User: The target is the Agenet-like domain from Macleaya cordata.

Target sequence: MEFSRGERVEISIKQKDFYGSYYTGKFLSGVGLNKFLVEYETLRSNRCETSRITDIVDAPNVRPFPPEVKVTDFSLHDIVDAYENDAWWVGTISGIINSTNYYVYFENTGEIFAYPNSDLRVHQELVNGNWVVSHKKGLK

Starting minibinder sequence: MIVKFGDKEYRAKSAKIGNYVIINAREKGDFSSGSLPPYRVPKSEYNEDDEESSFKKALLAALKQ

This is the structural model for those sequences.
């Protein structure tokens, strides 16, 4: 996939405890055959640090910023991304507190936390150049 | 990793991003309240063989805000 300089992208951090994360950033340039130079929009929350981080990442870990899907009412077992710690984290709706607050289950850690719907978005995957909304396949 | 601070325990984790290691921490327990702000440490100052000391430093910095 090719990007233009300054194009808004998301970077997946495929490391141990960060699997399922998407950080927002900008594409800057290609680096060699299969790597991109990117600049993170987030990761600035630090007492002594205000500058943005640049990184050279594997091209397959970079995707376009996904289109907005205006869904604020989630159902049990929906696959969502929860915004926390400067990133979106993939999880599953595991409880409905009310119309605006939900419990989200994170498979990687087995943890459950509450989020307002303003910190949630529908999880999407890019499949053959098309954005697809992920639907929960397991029913429990 | 579980790291004790005061009367509470925190789950901390890290990832290498650019020239930094990013450390996230959250109070241990399901349904706990929110995370501490992410902390970033230059790679040159991060000891992979003693991650606990790096996590404790990050917790001290976040809680002194």
């Amino acid at each position: 996939m090719e990007f233009s300089r300054g194009e808004r992208v998301e970077i997946s951090i495929k490391q141990k405890d960060f699997y399922g994360s998407y950080y927002t950033g900008k594409f800057l340039s290609g680096v060699g055959l299969n790597k991109f130079l990117v600049e993170y929009e987030t990761l600035r929350s630090n007492r002594c640090e205000t500058s943005r981080i640049t990184d050279i990442v594997d091209a397959p870990n970079v995707r376009p910023f996904p289109p907005e899907v205006k869904v604020t009412d989630f159902s049990l077992h929906d696959i969502v991304d929860a915004y926390e710690n400067d990133a979106w984290w993939v999880g599953t709706i595991s409880g409905i507190i009310n119309s605006t607050n939900y419990y989200v289950y994170f498979e990687n850690t087995g943890e459950i936390f509450a989020y307002p719907n303003s910190d949630l978005r529908v999880h999407q995957e890019l499949v053959n150049g098309n954005w697809v909304v992920s639907h929960k396949k397991g029913l429990k | 990793m579980i790291v004790k601070f005061g009367d509470k325990e925190y789950r901390a984790k890290s990832a290498k991003i650019g020239n930094y290691v990013i450390i996230n921490a959250r109070e241990k327990g399901d349904f706990s309240s929110g995370s501490l702000p992410p902390y970033r440490v230059p790679k040159s100052e991060y000891n992979e063989d003693d991650e606990e000391s790096s996590f404790k430093k990050a917790l001290l910095a976040a809680l002194k805000q």

All structures and binding outcomes here are computed predictions, not experimental measurements.

What happens when the binder changes K to F at position 13 and K to R at position 16?

Model: Predicted binding is unchanged, so the starting design remains the template. Both positions lie on the binder's second strand. F13 still rests against target D17 and F18, though it lacks lysine's hydrogen bond to the D17 backbone. R16 keeps the hydrogen bond to target Q15, which uses the binder's backbone and probably depends little on the side chain.

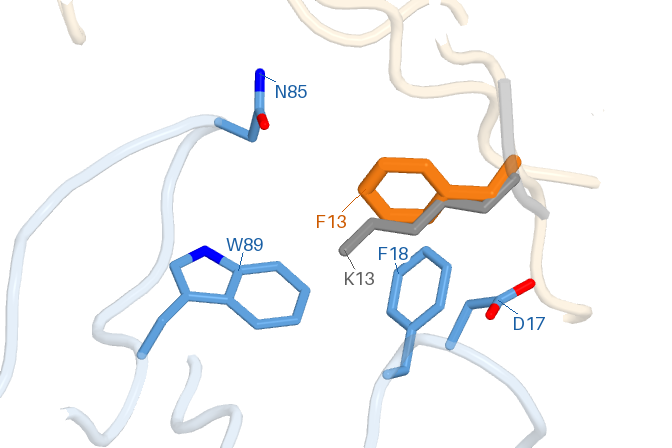
K to F at position 13, with the old side chain gray, the new one orange, and target D17, F18, N85 and W89 blue. The close-ups each come from a single predicted structure, whose polar contacts are dashed; the text follows the consensus of the predictions, so the two can differ.

User: What about I to L at position 22?

Model: The variant comes out level, and the template stays. On the third strand, I22 touches target L43, while leucine also reaches F18 and Y23. Elsewhere, binder R40 loses its salt bridge to target E49, which may offset the extra hydrophobic contact.

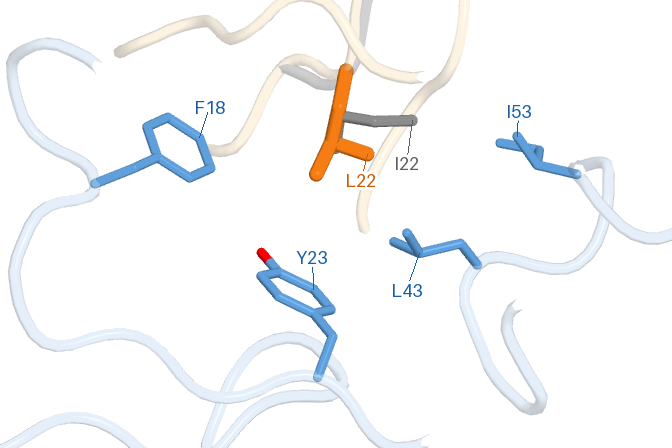
I to L at position 22, with target F18, Y23, L43 and I53.

User: And Y to F at position 39?

Model: Predicted binding is improved, and this becomes the template. The fourth-strand tyrosine only grazes target S45 and N46, and phenylalanine makes no lasting contact, so the benefit seems indirect. In a binder loop, F31 and S33 gain backbone hydrogen bonds with target A114, and S33 meets target Y115, although F31 leaves target Y103.

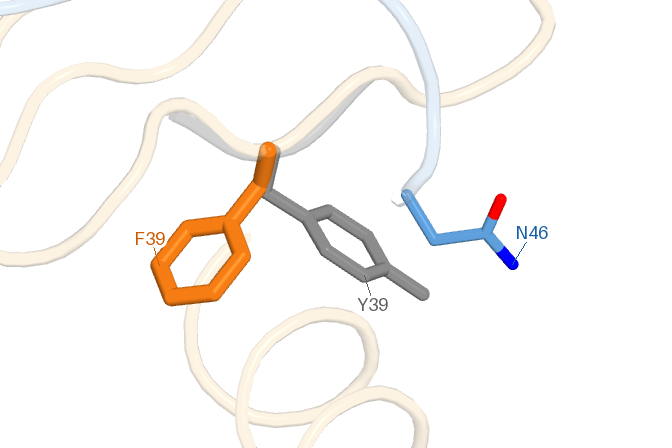
Y to F at position 39, with target N46.

User: How does K to Q at position 13 fare?

Model: It comes out behind in the prediction and is dropped. In this template, K13 lies against target D17 and forms a salt bridge with E111. Neutral glutamine keeps only the D17 contact, suggesting that positive charge helps near these acidic residues.

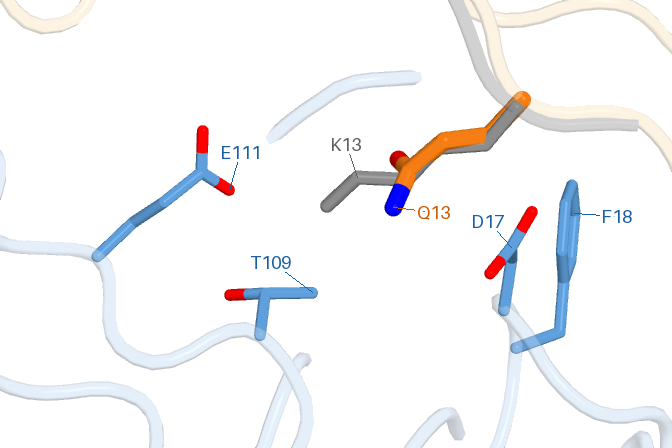
K to Q at position 13, with target D17, F18, T109 and E111.

User: What do A to L at position 25 and K to L at position 28 do together?

Model: Predicted affinity rises, and both join the template. Neither old residue touches the target consistently. L25, on the third strand, just brushes target N85, while L28, in the following loop, settles against target F113. The loop's recently gained contacts with target A114 and Y115 give way. Leucine against an aromatic ring is a plausible benefit, but neither mutation is tested alone.

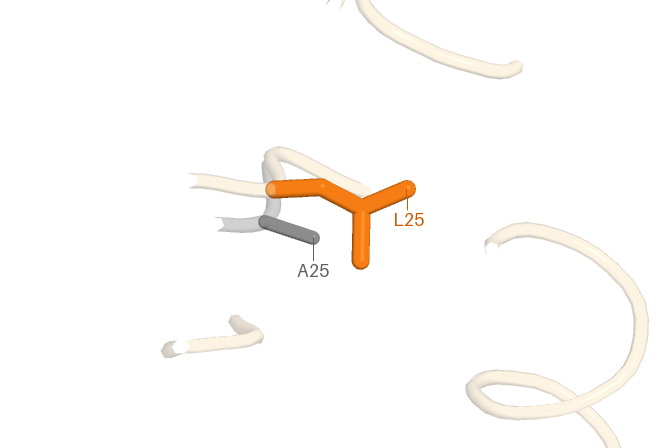
A to L at position 25, with no target residue close enough to draw.

User: What comes of R to Y at position 40?

Model: It is a predicted loss, so R40 stays. From the fourth strand, arginine hydrogen-bonds to target S51 and the L43 backbone and touches S45 and I53. Tyrosine instead leans on target L43 and I53 and hydrogen-bonds to D86. Binder I22 and P38 both lose target L43, and binder A15 loses target Q15, so the ring may disturb the surrounding fit.

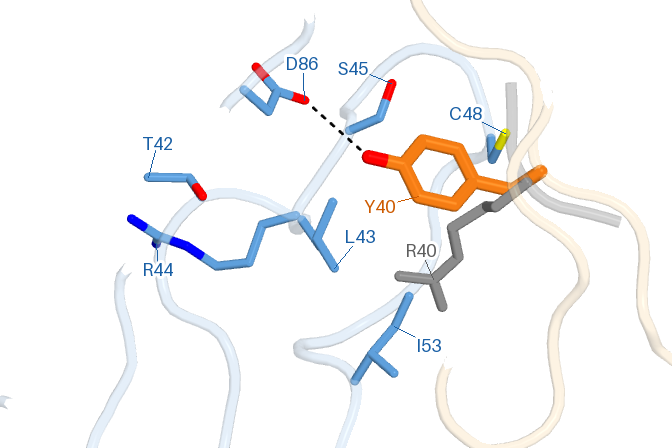
R to Y at position 40, with target residues including L43, S45, I53 and D86.

User: And K to E at position 13?

Model: Predicted affinity falls sharply, and the template is kept. K13 now hydrogen-bonds to the target's D17 backbone and lies along D17, F18 and W89. Glutamate touches only D17, bringing two negative charges together, and the binder shifts on the target. Repulsion is a likely cause.

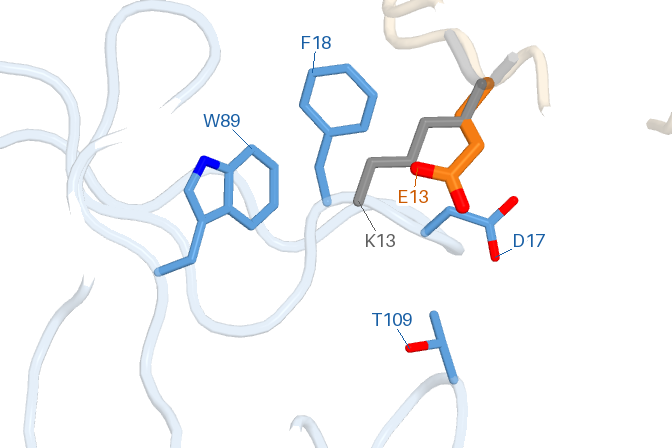
K to E at position 13, with target D17, F18, W89 and T109.

User: What does S to W at position 14 do?

Model: It underperforms in silico and is set aside. This second-strand serine only skims target K16 and F18, and tryptophan merely skims F18. Next door, binder K13 loses its hydrogen bond to target D17 and its contacts with F18 and W89. That disruption may outweigh the gains, which include a salt bridge from K13 to target E111.

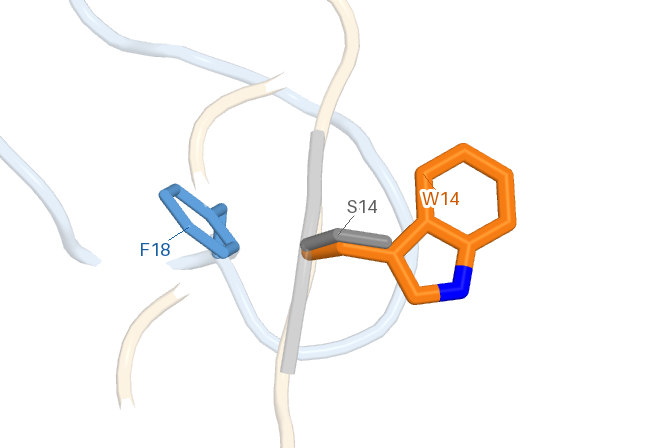
S to W at position 14, with target F18.

User: How about F to W at position 31?

Model: Predicted affinity holds steady, and the template keeps F31. This loop phenylalanine contacts target Y103 and A114, whereas tryptophan retains only A114. The larger ring apparently offers no advantage.

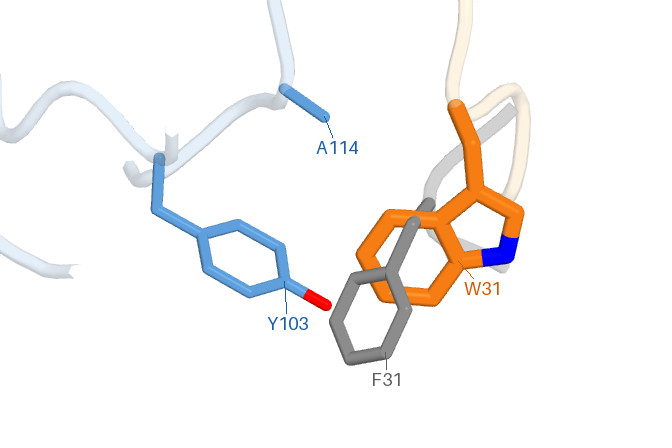
F to W at position 31, with target Y103 and A114.

User: What if I to H at position 17 is paired with R to K at position 26?

Model: The predicted loss is large, and neither is kept. In the template, second-strand I17 nestles among target I13, Y40 and L43, while third-strand R26 forms a salt bridge with target E84 and lies against F113. The variant cannot be placed reliably on the target, so its contacts are unknown. Polar histidine may suit the hydrophobic patch poorly, but the lysine could also contribute.

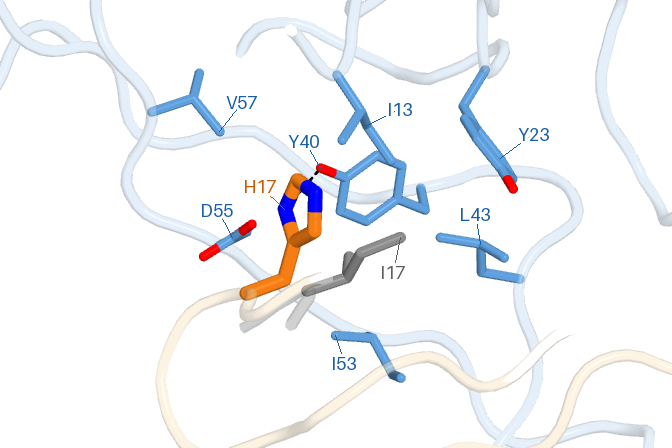
I to H at position 17, with target residues including I13, Y40 and L43.

User: And K to Q at position 13 with F to P at position 31?

Model: Predicted binding is reduced, so the template stands. Q13 touches target D17 but loses the hydrogen bond to it, along with the F18 and W89 contacts. P31 still meets target Y103 and trades packing against A114 for a backbone hydrogen bond. This variant cannot separate the two effects.

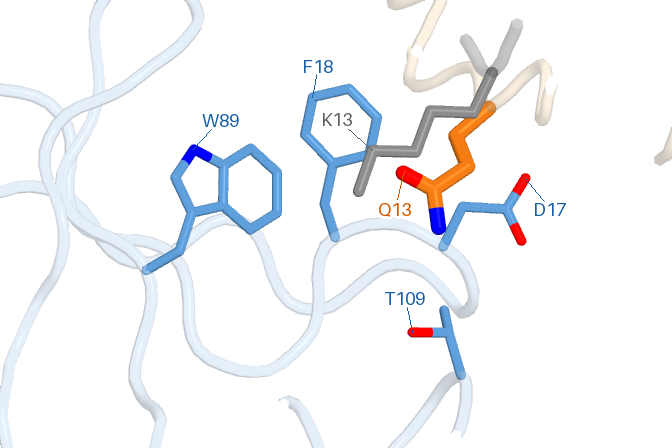
K to Q at position 13, with target D17, F18, W89 and T109.

User: What does K to Q at position 13 do alone on this template?

Model: It also comes out behind in the prediction and is discarded. Again only the contact with target D17 survives, and new contacts elsewhere, with target N46 and R47, do not compensate. Glutamine is therefore enough for a predicted loss without the proline.

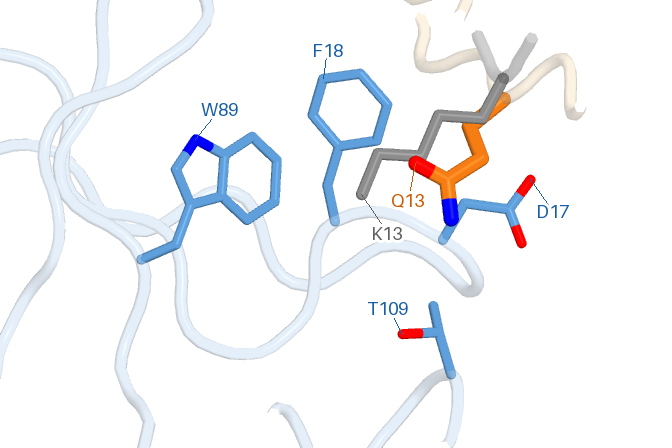
K to Q at position 13, beside target D17, F18, W89 and T109.

User: What about N to G at position 24?

Model: Predicted affinity falls, so N24 stays. This third-strand asparagine fits against target F18 and N85, while glycine hardly reaches N85. Removing the side chain probably leaves a gap and may also loosen the strand.

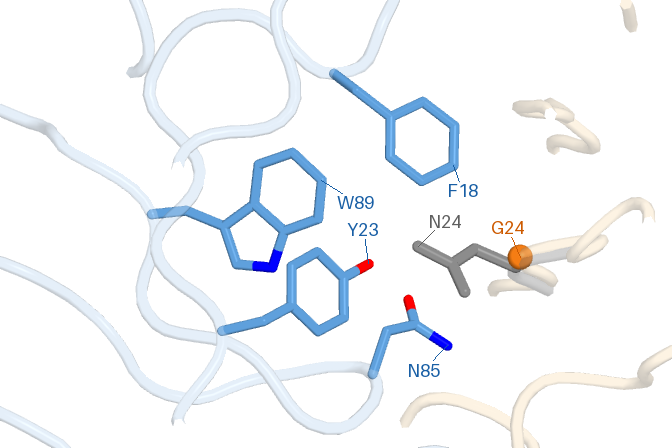
N to G at position 24, with target F18, Y23, N85 and W89.

User: How does R to P at position 40 compare?

Model: Predicted binding is essentially unchanged, and the template is retained. Proline gives up arginine's hydrogen bonds to target L43 and S51 and sits against R44, S45 and N46. Binder N24 and D30 gain hydrogen bonds to target Y23 and Y103, respectively, which may compensate. Arginine's bonds thus seem replaceable, and losing them is unlikely to explain the tyrosine result fully.

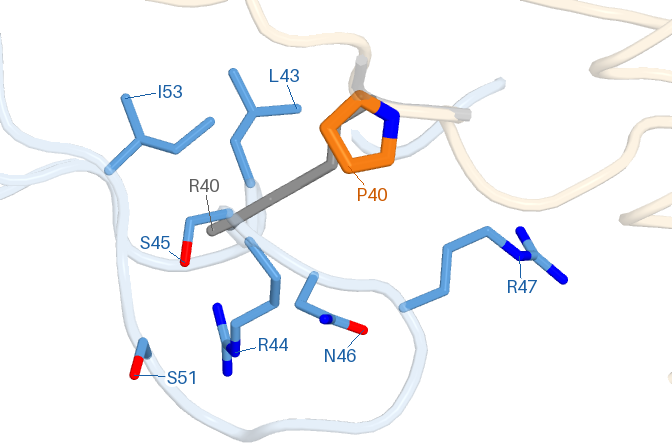
R to P at position 40, with target residues including L43, R44, S45 and N46.

User: What happens with S to M at position 14 and I to F at position 22?

Model: The pair comes out far behind in the prediction and is dropped. M14 gains a backbone hydrogen bond to target D17, and F22 adds target I53 to the existing L43 contact. However, binder K13 loses its hydrogen bond to target D17 and its contact with W89, and binder L36 loses its backbone bond to target N85. The added bulk may unsettle the interface, though neither mutation can be singled out.

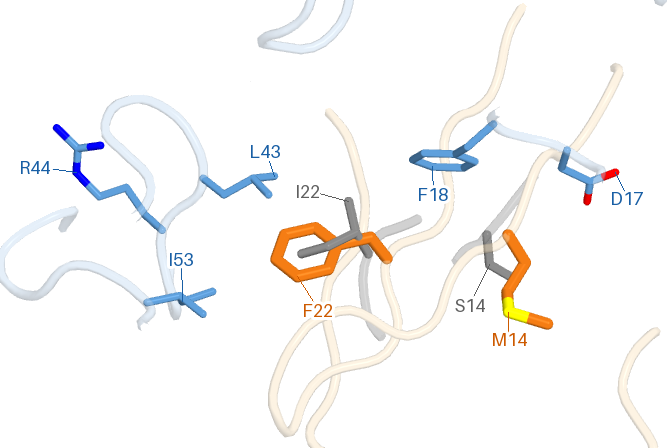
I to F at position 22 and S to M at position 14, with target D17, F18, L43, R44 and I53.

User: And R to D at position 26?

Model: This variant underperforms in silico, so R26 remains. Arginine pairs with target E84 and rests on F113. Aspartate loses both interactions and, despite a hydrogen bond to target N85, places negative charge near E84 and E111, which probably repel it.

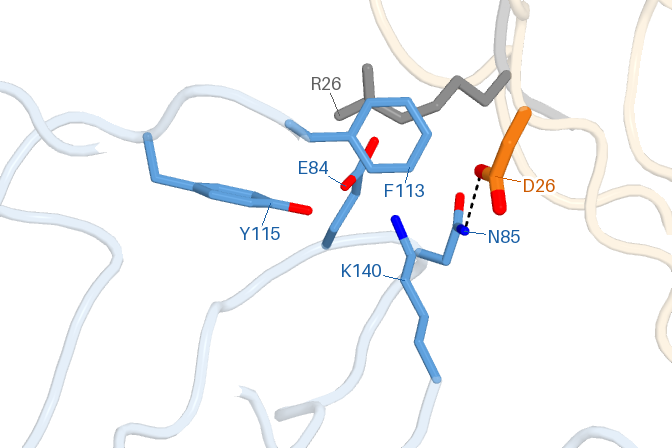
R to D at position 26, with target residues including E84, N85 and F113.

User: Which design is best overall, and what does this target want from a binder?

Model: The best design carries Y to F at position 39, A to L at position 25 and K to L at position 28. Its predicted binding is improved over the start, and its interface is modelled with confidence.

Final sequence: MIVKFGDKEYRAKSAKIGNYVIINLRELGDFSSGSLPPFRVPKSEYNEDDEESSFKKALLAALKQ

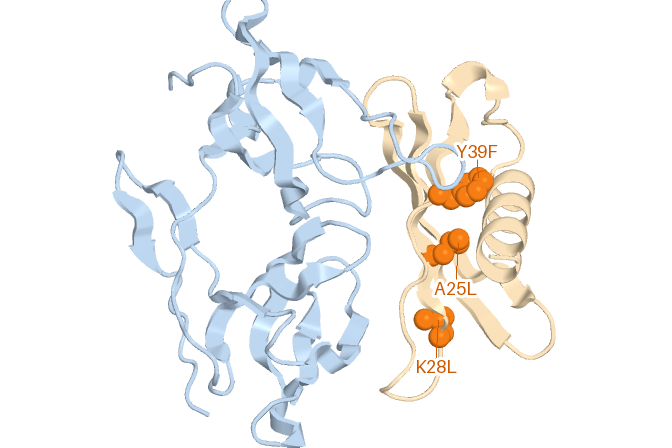
The final complex, with the target pale blue, the binder pale orange, and side chains that differ from the start as orange spheres.

The predictions favor positive, long side chains at binder positions 13 and 26, where the target mixes acidic and aromatic residues: D17, F18 and W89 at one site, and E84, E111 and F113 at the other. Acidic replacements reduce predicted binding at both. At position 13, glutamine also falls short, while phenylalanine is tolerated in a paired variant, so nonpolar surface may matter alongside charge.

The favored design also sets aliphatic I17 and I22 against the hydrophobic patch around target L43, with leucine an equal option at 22. Binder N24 supplies a side chain against target F18 and N85, and L28 and F31 cover target F113, Y103 and A114. Phenylalanine is preferred to tyrosine at binder position 39, apparently indirectly, and position 40 accepts arginine or proline.

The predictions argue against glycine at binder position 24, tryptophan at 14 and tyrosine at 40. They also strongly disfavor histidine at 17 combined with lysine at 26, and methionine at 14 combined with phenylalanine at 22.